# Mutating a nanobody against CutA

The target is the divalent-cation tolerance protein CutA from a Planctomycetales bacterium.

Target sequence: MTEFIELTTTTASEQEARELAQLLVDQRLAACVHISGPIRSIYRWQGELCDAVEFHCSIKSLAAHAAQLMQLIRQAHSYDTPQIIVIPVTDCDPSYAQWWREQVAPDDSR

Starting nanobody (VHH) sequence: QVQLVESGGGLVQAGGSLRLSCAASGSFKRILAMGWYRQAPGKERELVAAILVDGFKIYADSVKGRFTISRDNAKNTVYLQMNSLKPEDTAVYYCNFYGRFKEGGRTYIQEYWGKGTPVTVSS

Residues are numbered sequentially along each chain, not by an antibody scheme. Every structure and change in binding described here is computed, and none is measured.

The site is largely helical, formed by target residues from Glu19 to Gln27 and from His65 to Ala76, along with neighboring loops. The binder's CDR1 sits over target Gln75, and CDR2 reaches Leu29, Gln68 and Gln71. CDR3 runs along target Glu19, Gln22, Leu23 and Asp26 and meets the stretch from Ala76 to Ser78. From the binder's framework, Tyr37 hydrogen-bonds to the backbone of target Asp26, and Leu47 rests against target Gln27 and Arg28.

Step 1. With Phe56Leu, the predicted association of binder and target seems to hold. In CDR2, leucine lies against target Gln68 as phenylalanine does, so that contact appears not to need a ring. New contacts elsewhere, including a hydrogen bond from binder Tyr98 to target Gln22, bring no net gain. The starting design remains the running best.

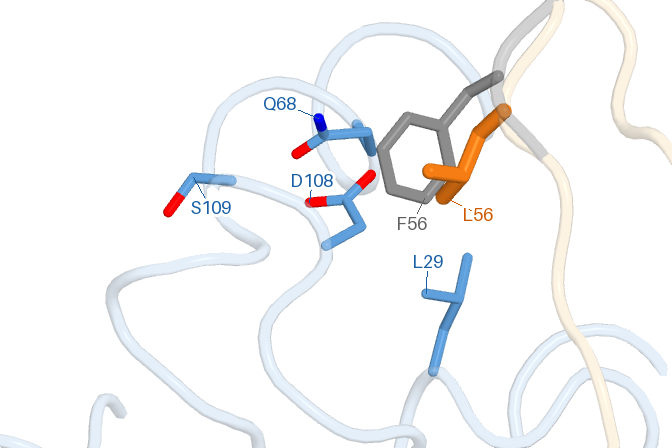
Phe56Leu near target Leu29, Gln68 and Asp108, with the old side chain in gray, the new one in orange and target residues in blue. These views use one predicted model apiece and draw its polar contacts as dashes; the text counts only contacts that most of the models share.

Step 2. The Arg30His mutant is expected to bind far less avidly than the running best. Arg30 in CDR1 lies along target Gln75 and hydrogen-bonds to both its side chain and its backbone. With histidine, the binder has no reliable placement, perhaps because the shorter side chain cannot span those partners. The mutation is dropped.

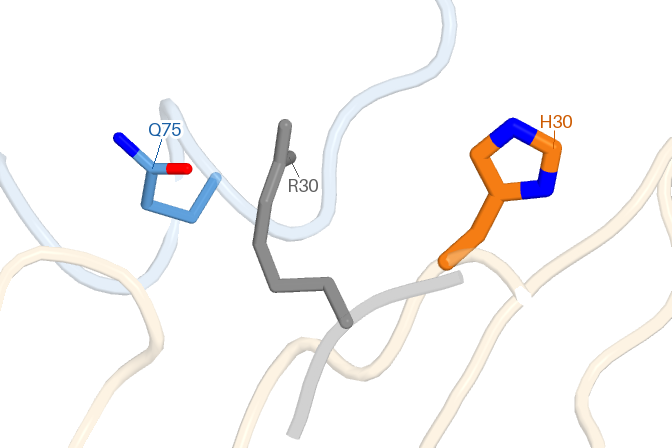
Arg30His beside target Gln75.

Step 3. For binding to the target, Ala33Pro + Asp54Leu is predicted to be very harmful. Beforehand, Ala33 in CDR1 touches target Gln27, and Asp54 in CDR2 touches target Gln71; afterward, the complex is too uncertain to read. Proline may strain the backbone, or leucine may suit the polar surroundings poorly, but their effects cannot be separated. Neither is kept.

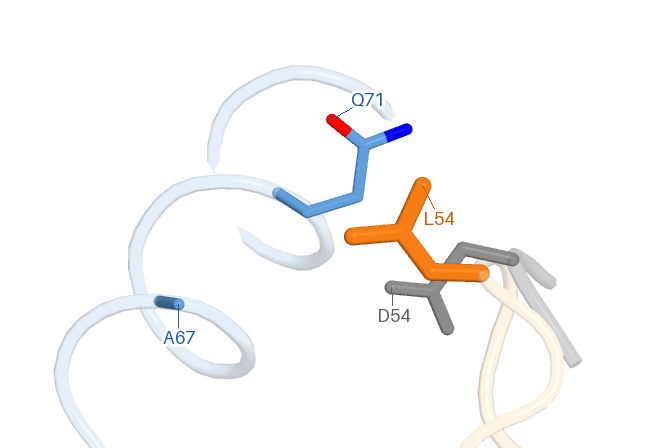
Asp54Leu, laid onto the earlier design's pose, with target Ala67 and Gln71.

Step 4. With Ile109Arg, the modelled association deteriorates sharply. Ile109 in CDR3 rests on target Glu19 and hydrogen-bonds to it through its own backbone. Arginine could in principle pair with that glutamate, yet no dependable complex emerges. Target Leu20 and Leu23 are close by, so a compact hydrophobic side chain probably fits better than a long charged one. Isoleucine stays.

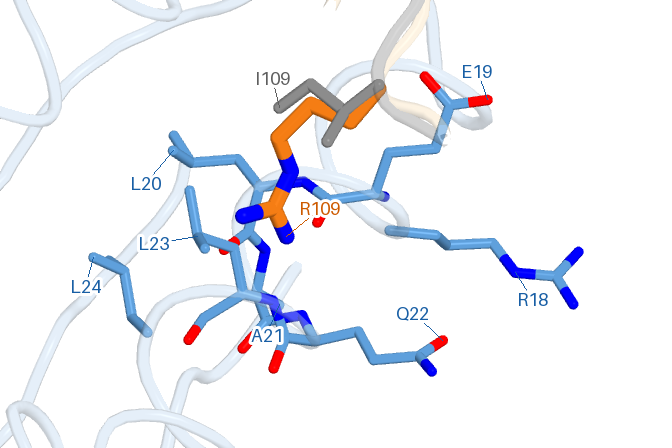
Ile109Arg, superimposed on the earlier design's pose, near target Glu19, Leu20, Gln22 and Leu23.

Step 5. The Leu32Tyr mutant is predicted to bind much less avidly than the running best. Leu32 in CDR1 nestles among target Leu23, Gln75 and Ala76, bridging the helices. The mutant cannot be placed with confidence, which suggests that this recess has little room for a bulky ring. It is set aside.

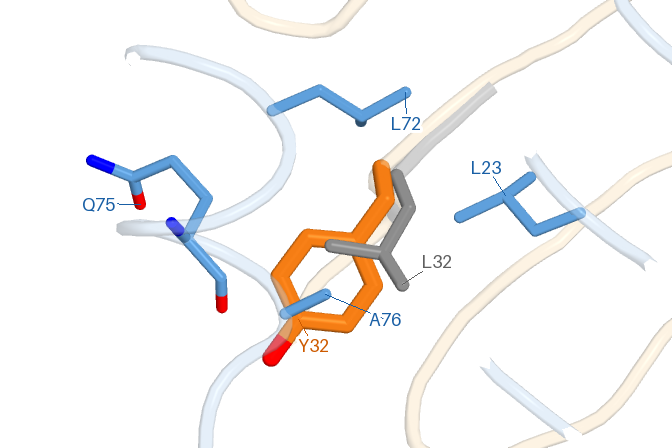
Leu32Tyr, laid onto the earlier design's pose, among target Leu23, Leu72, Gln75 and Ala76.

Step 6. For computed binding, Arg30His + Thr107Leu is very damaging. In the running best, binder Arg30 holds target Gln75 and Thr107 in CDR3 touches target Ser78; the mutant's contacts are unresolved. Arg30His alone already causes a large loss, so all we learn about leucine is that it fails to rescue it. The pair is discarded.

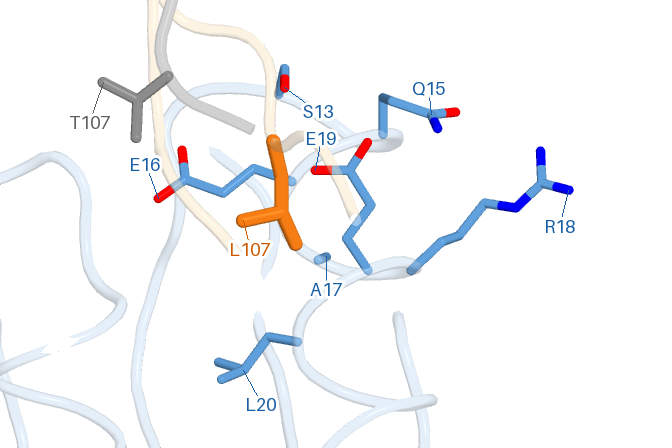
Thr107Leu, superimposed on the earlier design's pose, near target Gln15, Glu16 and Glu19.

Step 7. With Arg30Lys + Leu52Tyr, the predicted association weakens greatly. The original residues meet target Gln75 and Leu29, respectively, while the mutant settles into no trustworthy arrangement. Lysine keeps the charge but lacks arginine's branched hydrogen-bonding group, and tyrosine may crowd CDR2 against the target. Either could be responsible, and neither goes forward.

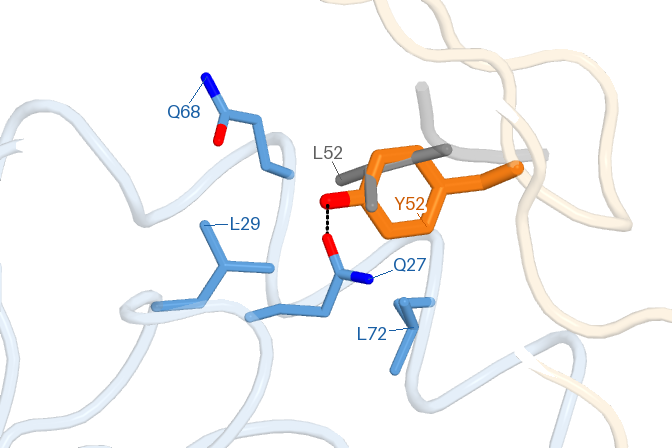
Leu52Tyr with target Gln27, Leu29, Gln68 and Leu72.

Step 8. The Leu32Phe + Ile58Val mutant is expected to bind far less avidly than the running best. A ring again replaces the leucine between the target helices, while valine shortens a CDR2 side chain that touches target Gln27 and Leu29. The new interface cannot be modelled reliably. Crowding at binder position 32 would agree with step 5, though valine may contribute. The starting design stands.

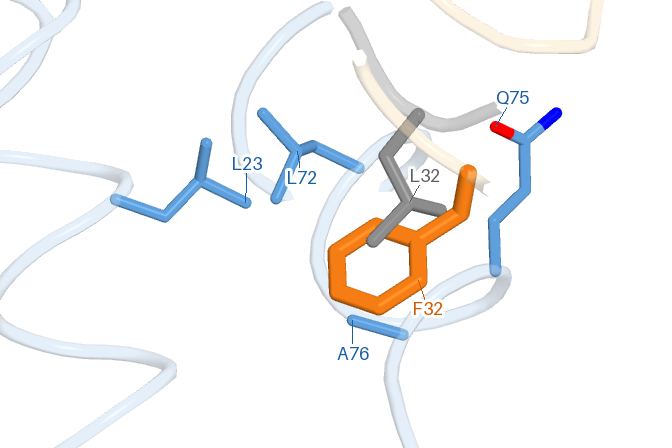
Leu32Phe among target Leu23, Leu72, Gln75 and Ala76.

Step 9. For binding to the target, Tyr108His is predicted to be beneficial. This CDR3 residue only grazes target Glu19, both before and after, so the contacts do not explain the gain. A smaller polar ring may simply sit more comfortably near the carboxylate. The mutant becomes the running best.

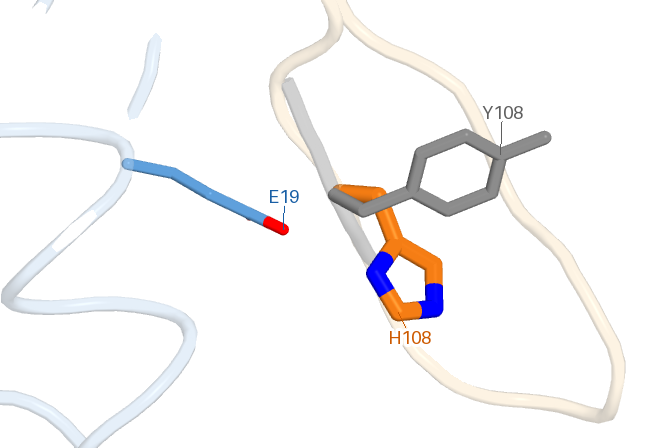
Tyr108His beside target Glu19.

Step 10. With Arg100Lys, the modelled association seems to improve. At this CDR3 position, both residues hydrogen-bond to the backbone of target Gln75 and His77 and lean on Ala76. A positive charge generally suits the exposed carbonyls at a helix's end, but the unchanged contacts leave lysine's advantage unexplained. The mutation joins Tyr108His in the running best.

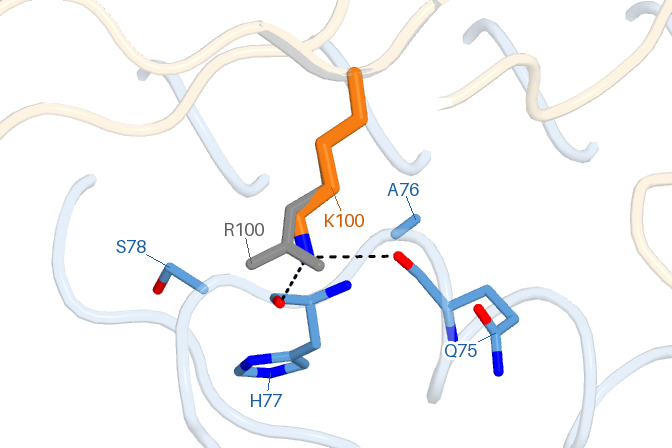
Arg100Lys with target Gln75, Ala76, His77 and Ser78.

Step 11. The Asp54Thr + Gln110Leu mutant is predicted to bind more avidly than the running best. Binder Thr54 keeps the contact with target Gln71 and adds a hydrogen bond to Gln68, a natural partner for a small hydroxyl side chain. In CDR3, Leu110 brushes target Glu19, whereas glutamine has no lasting contact.

Elsewhere, binder His108 now hydrogen-bonds to target Glu19, binder Phe56 reaches target His65, and binder Ile109 reaches target Leu23, while binder Ile58 leaves target Leu29. The benefit may come from this wider resettling and cannot be assigned to either mutation alone. Both are carried forward.

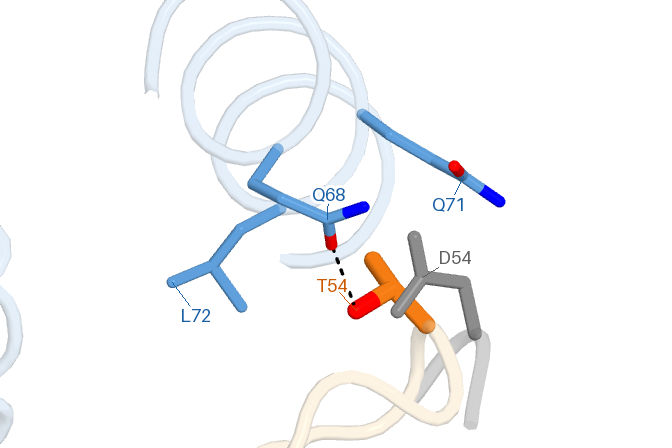
Asp54Thr with target Gln68, Gln71 and Leu72.

Step 12. For predicted binding, Arg106Thr is inconsequential. Arg106 in CDR3 has no persistent partner on the target, and threonine only skims target Gln15. The position appears peripheral, and the running best keeps arginine.

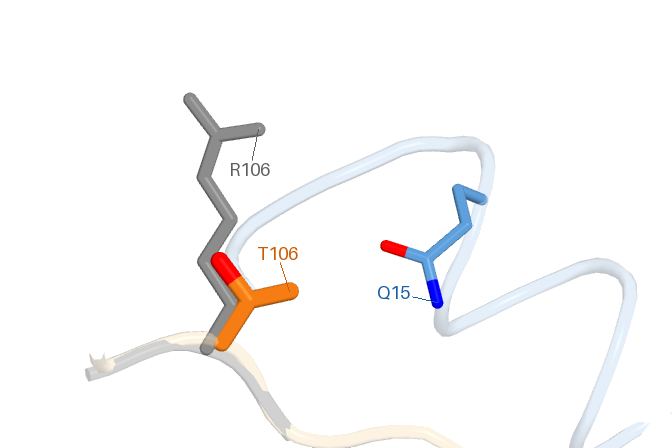
Arg106Thr near target Gln15.

Step 13. With Val53Ser + Phe56Ser, the computed association deteriorates. Both CDR2 positions trade packing for hydrogen bonds. Ser53 bonds to target Gln75, where valine rests, and Ser56 bonds to target Gln68 and Asp107 in place of the ring's contact with His65 and Gln68.

Binder Arg106 gains a hydrogen bond to target Ser13, but binder Arg30 loses its bonds to target Gln75, and framework Lys64 loses a salt bridge to target Asp108. The new polar contacts apparently do not repay these losses. The pair is dropped.

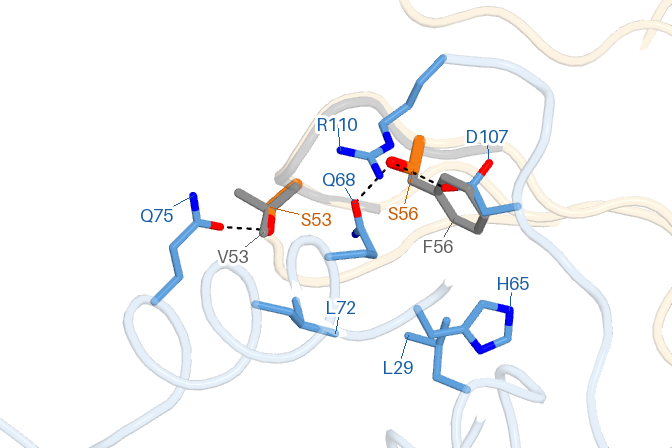
Val53Ser + Phe56Ser with target His65, Gln68, Gln75 and Asp107.

Step 14. The Lys102Arg mutant is expected to bind much as the running best does. Neither side chain at this CDR3 position stays in touch with the target, and the charge is conserved, which probably explains the indifference. Lysine is retained.

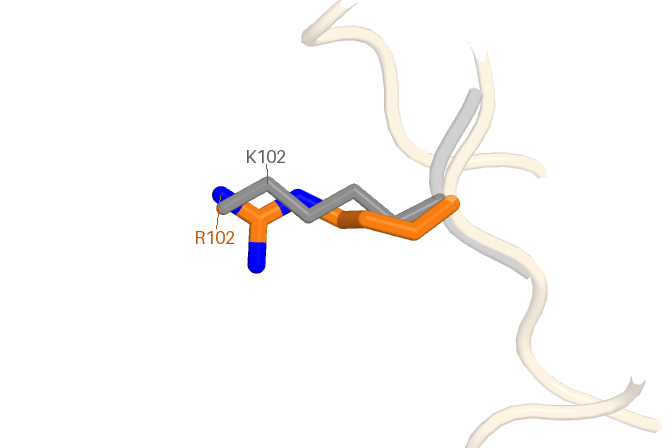
Lys102Arg, with no target residue near enough to draw.

Step 15. For binding to the target, Glu111Arg is predicted to make little difference. Glu111 in CDR3 hydrogen-bonds to target Gln22 but sits near the like charge of target Asp26. Arginine gives up that bond and forms a salt bridge with Asp26, while binder Tyr98 gains packing against Gln22. The exchange may roughly balance, since surface salt bridges compete with water. It is not adopted.

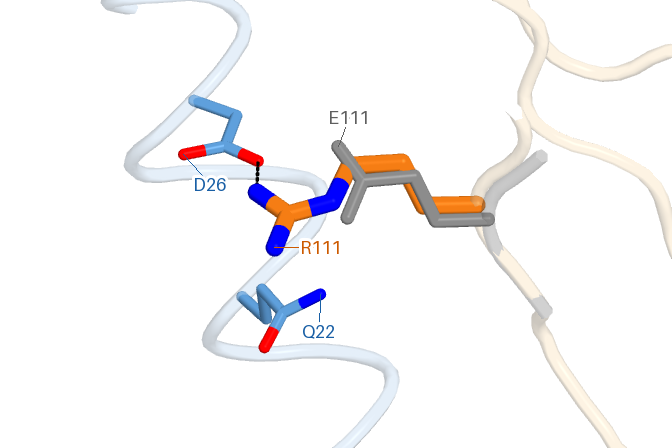
Glu111Arg with target Gln22 and Asp26.

Step 16. With Phe56Tyr, the modelled association seems to hold. Tyrosine keeps the packing against target Gln68 and loses that against His65. Together with step 1, this suggests that several large side chains serve about equally here. Phenylalanine stays.

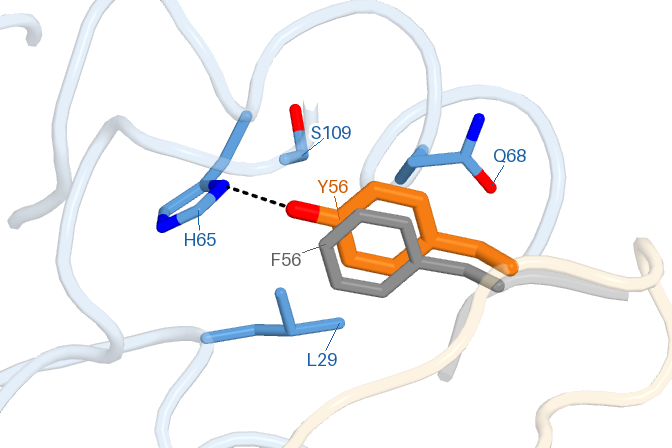
Phe56Tyr with target Leu29, His65, Gln68 and Ser109.

Step 17. The Arg30Phe + Phe56Ser mutant is predicted to bind less avidly than the running best. Binder Phe30 still lies against target Gln75 but cannot supply arginine's hydrogen bonds. Binder Ser56 touches and hydrogen-bonds to target Gln68, while the His65 contact and binder Thr54's bond to Gln68 disappear.

Added packing by binder Leu52 on target Gln68 and binder Ile58 on target Leu29 does not compensate. As in step 13, serine at position 56 coincides with lost hydrogen bonds at position 30, so the cause remains ambiguous. Neither mutation is kept.

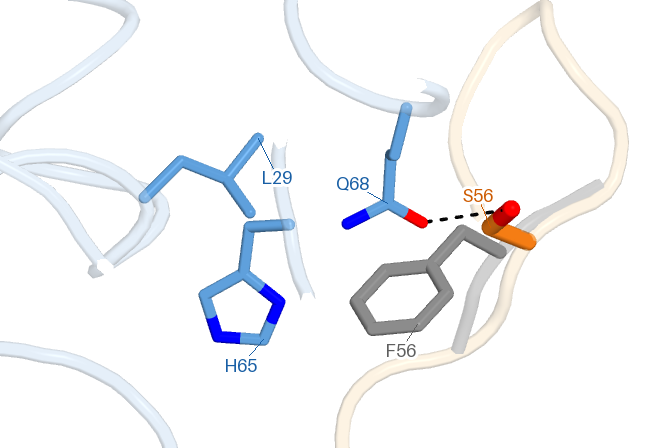
Phe56Ser with target Leu29, His65 and Gln68.

Step 18. For computed binding, Tyr98Asn is very harmful. Tyr98 in CDR3 lies across target Leu23 and Asp26 and hydrogen-bonds to Gln22 and Asp26. With asparagine, no credible bound arrangement is found. It is probably too short to reach those partners and too polar to cover the leucine. Tyrosine is retained.

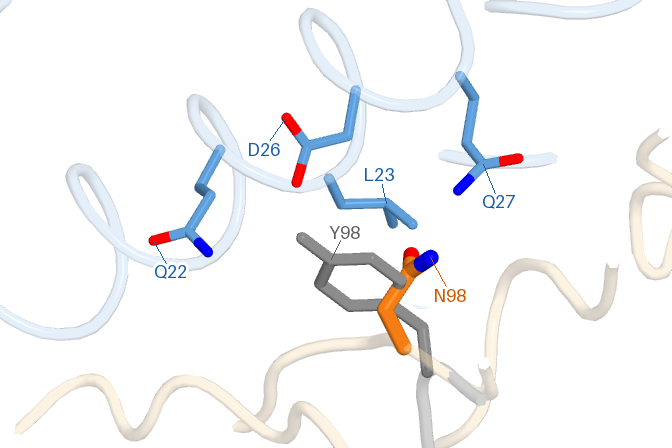
Tyr98Asn, laid onto the earlier design's pose, with target Gln22, Leu23, Asp26 and Gln27.

The best design overall is the one from step 11, carrying Asp54Thr + Arg100Lys + Tyr108His + Gln110Leu. It is predicted to bind far better than the starting nanobody, and its interface is modelled with confidence.

Final sequence: QVQLVESGGGLVQAGGSLRLSCAASGSFKRILAMGWYRQAPGKERELVAAILVTGFKIYADSVKGRFTISRDNAKNTVYLQMNSLKPEDTAVYYCNFYGKFKEGGRTHILEYWGKGTPVTVSS

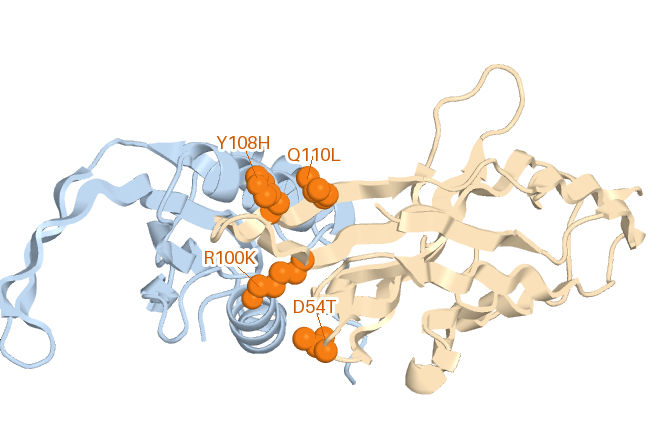
The whole final complex, with the target in pale blue, the binder in pale orange and the side chains that differ from the start as orange spheres.

The predictions favor a binder that covers target Leu23 and Ala76 with closely fitting hydrophobic side chains and hydrogen-bonds to the polar groups around them. The binder positions that appear to carry this interface are 30, 32, 98 and 109. They favor arginine at 30 to engage target Gln75, leucine at 32 between the helices, tyrosine at 98 to span target Gln22, Leu23 and Asp26, and isoleucine at 109 beside target Glu19 and Leu20.

Around that core, the predictions prefer binder Lys100 at the helix end, His108 near target Glu19, and Thr54 together with Leu110. Position 56 accepts phenylalanine, leucine or tyrosine, and the swaps at 102, 106 and 111 change little. The changes to avoid are histidine at 30, an aromatic ring at 32, asparagine at 98 and arginine at 109, along with combinations that trade CDR2 packing for serines or give up the hydrogen bonds from binder Arg30 to target Gln75.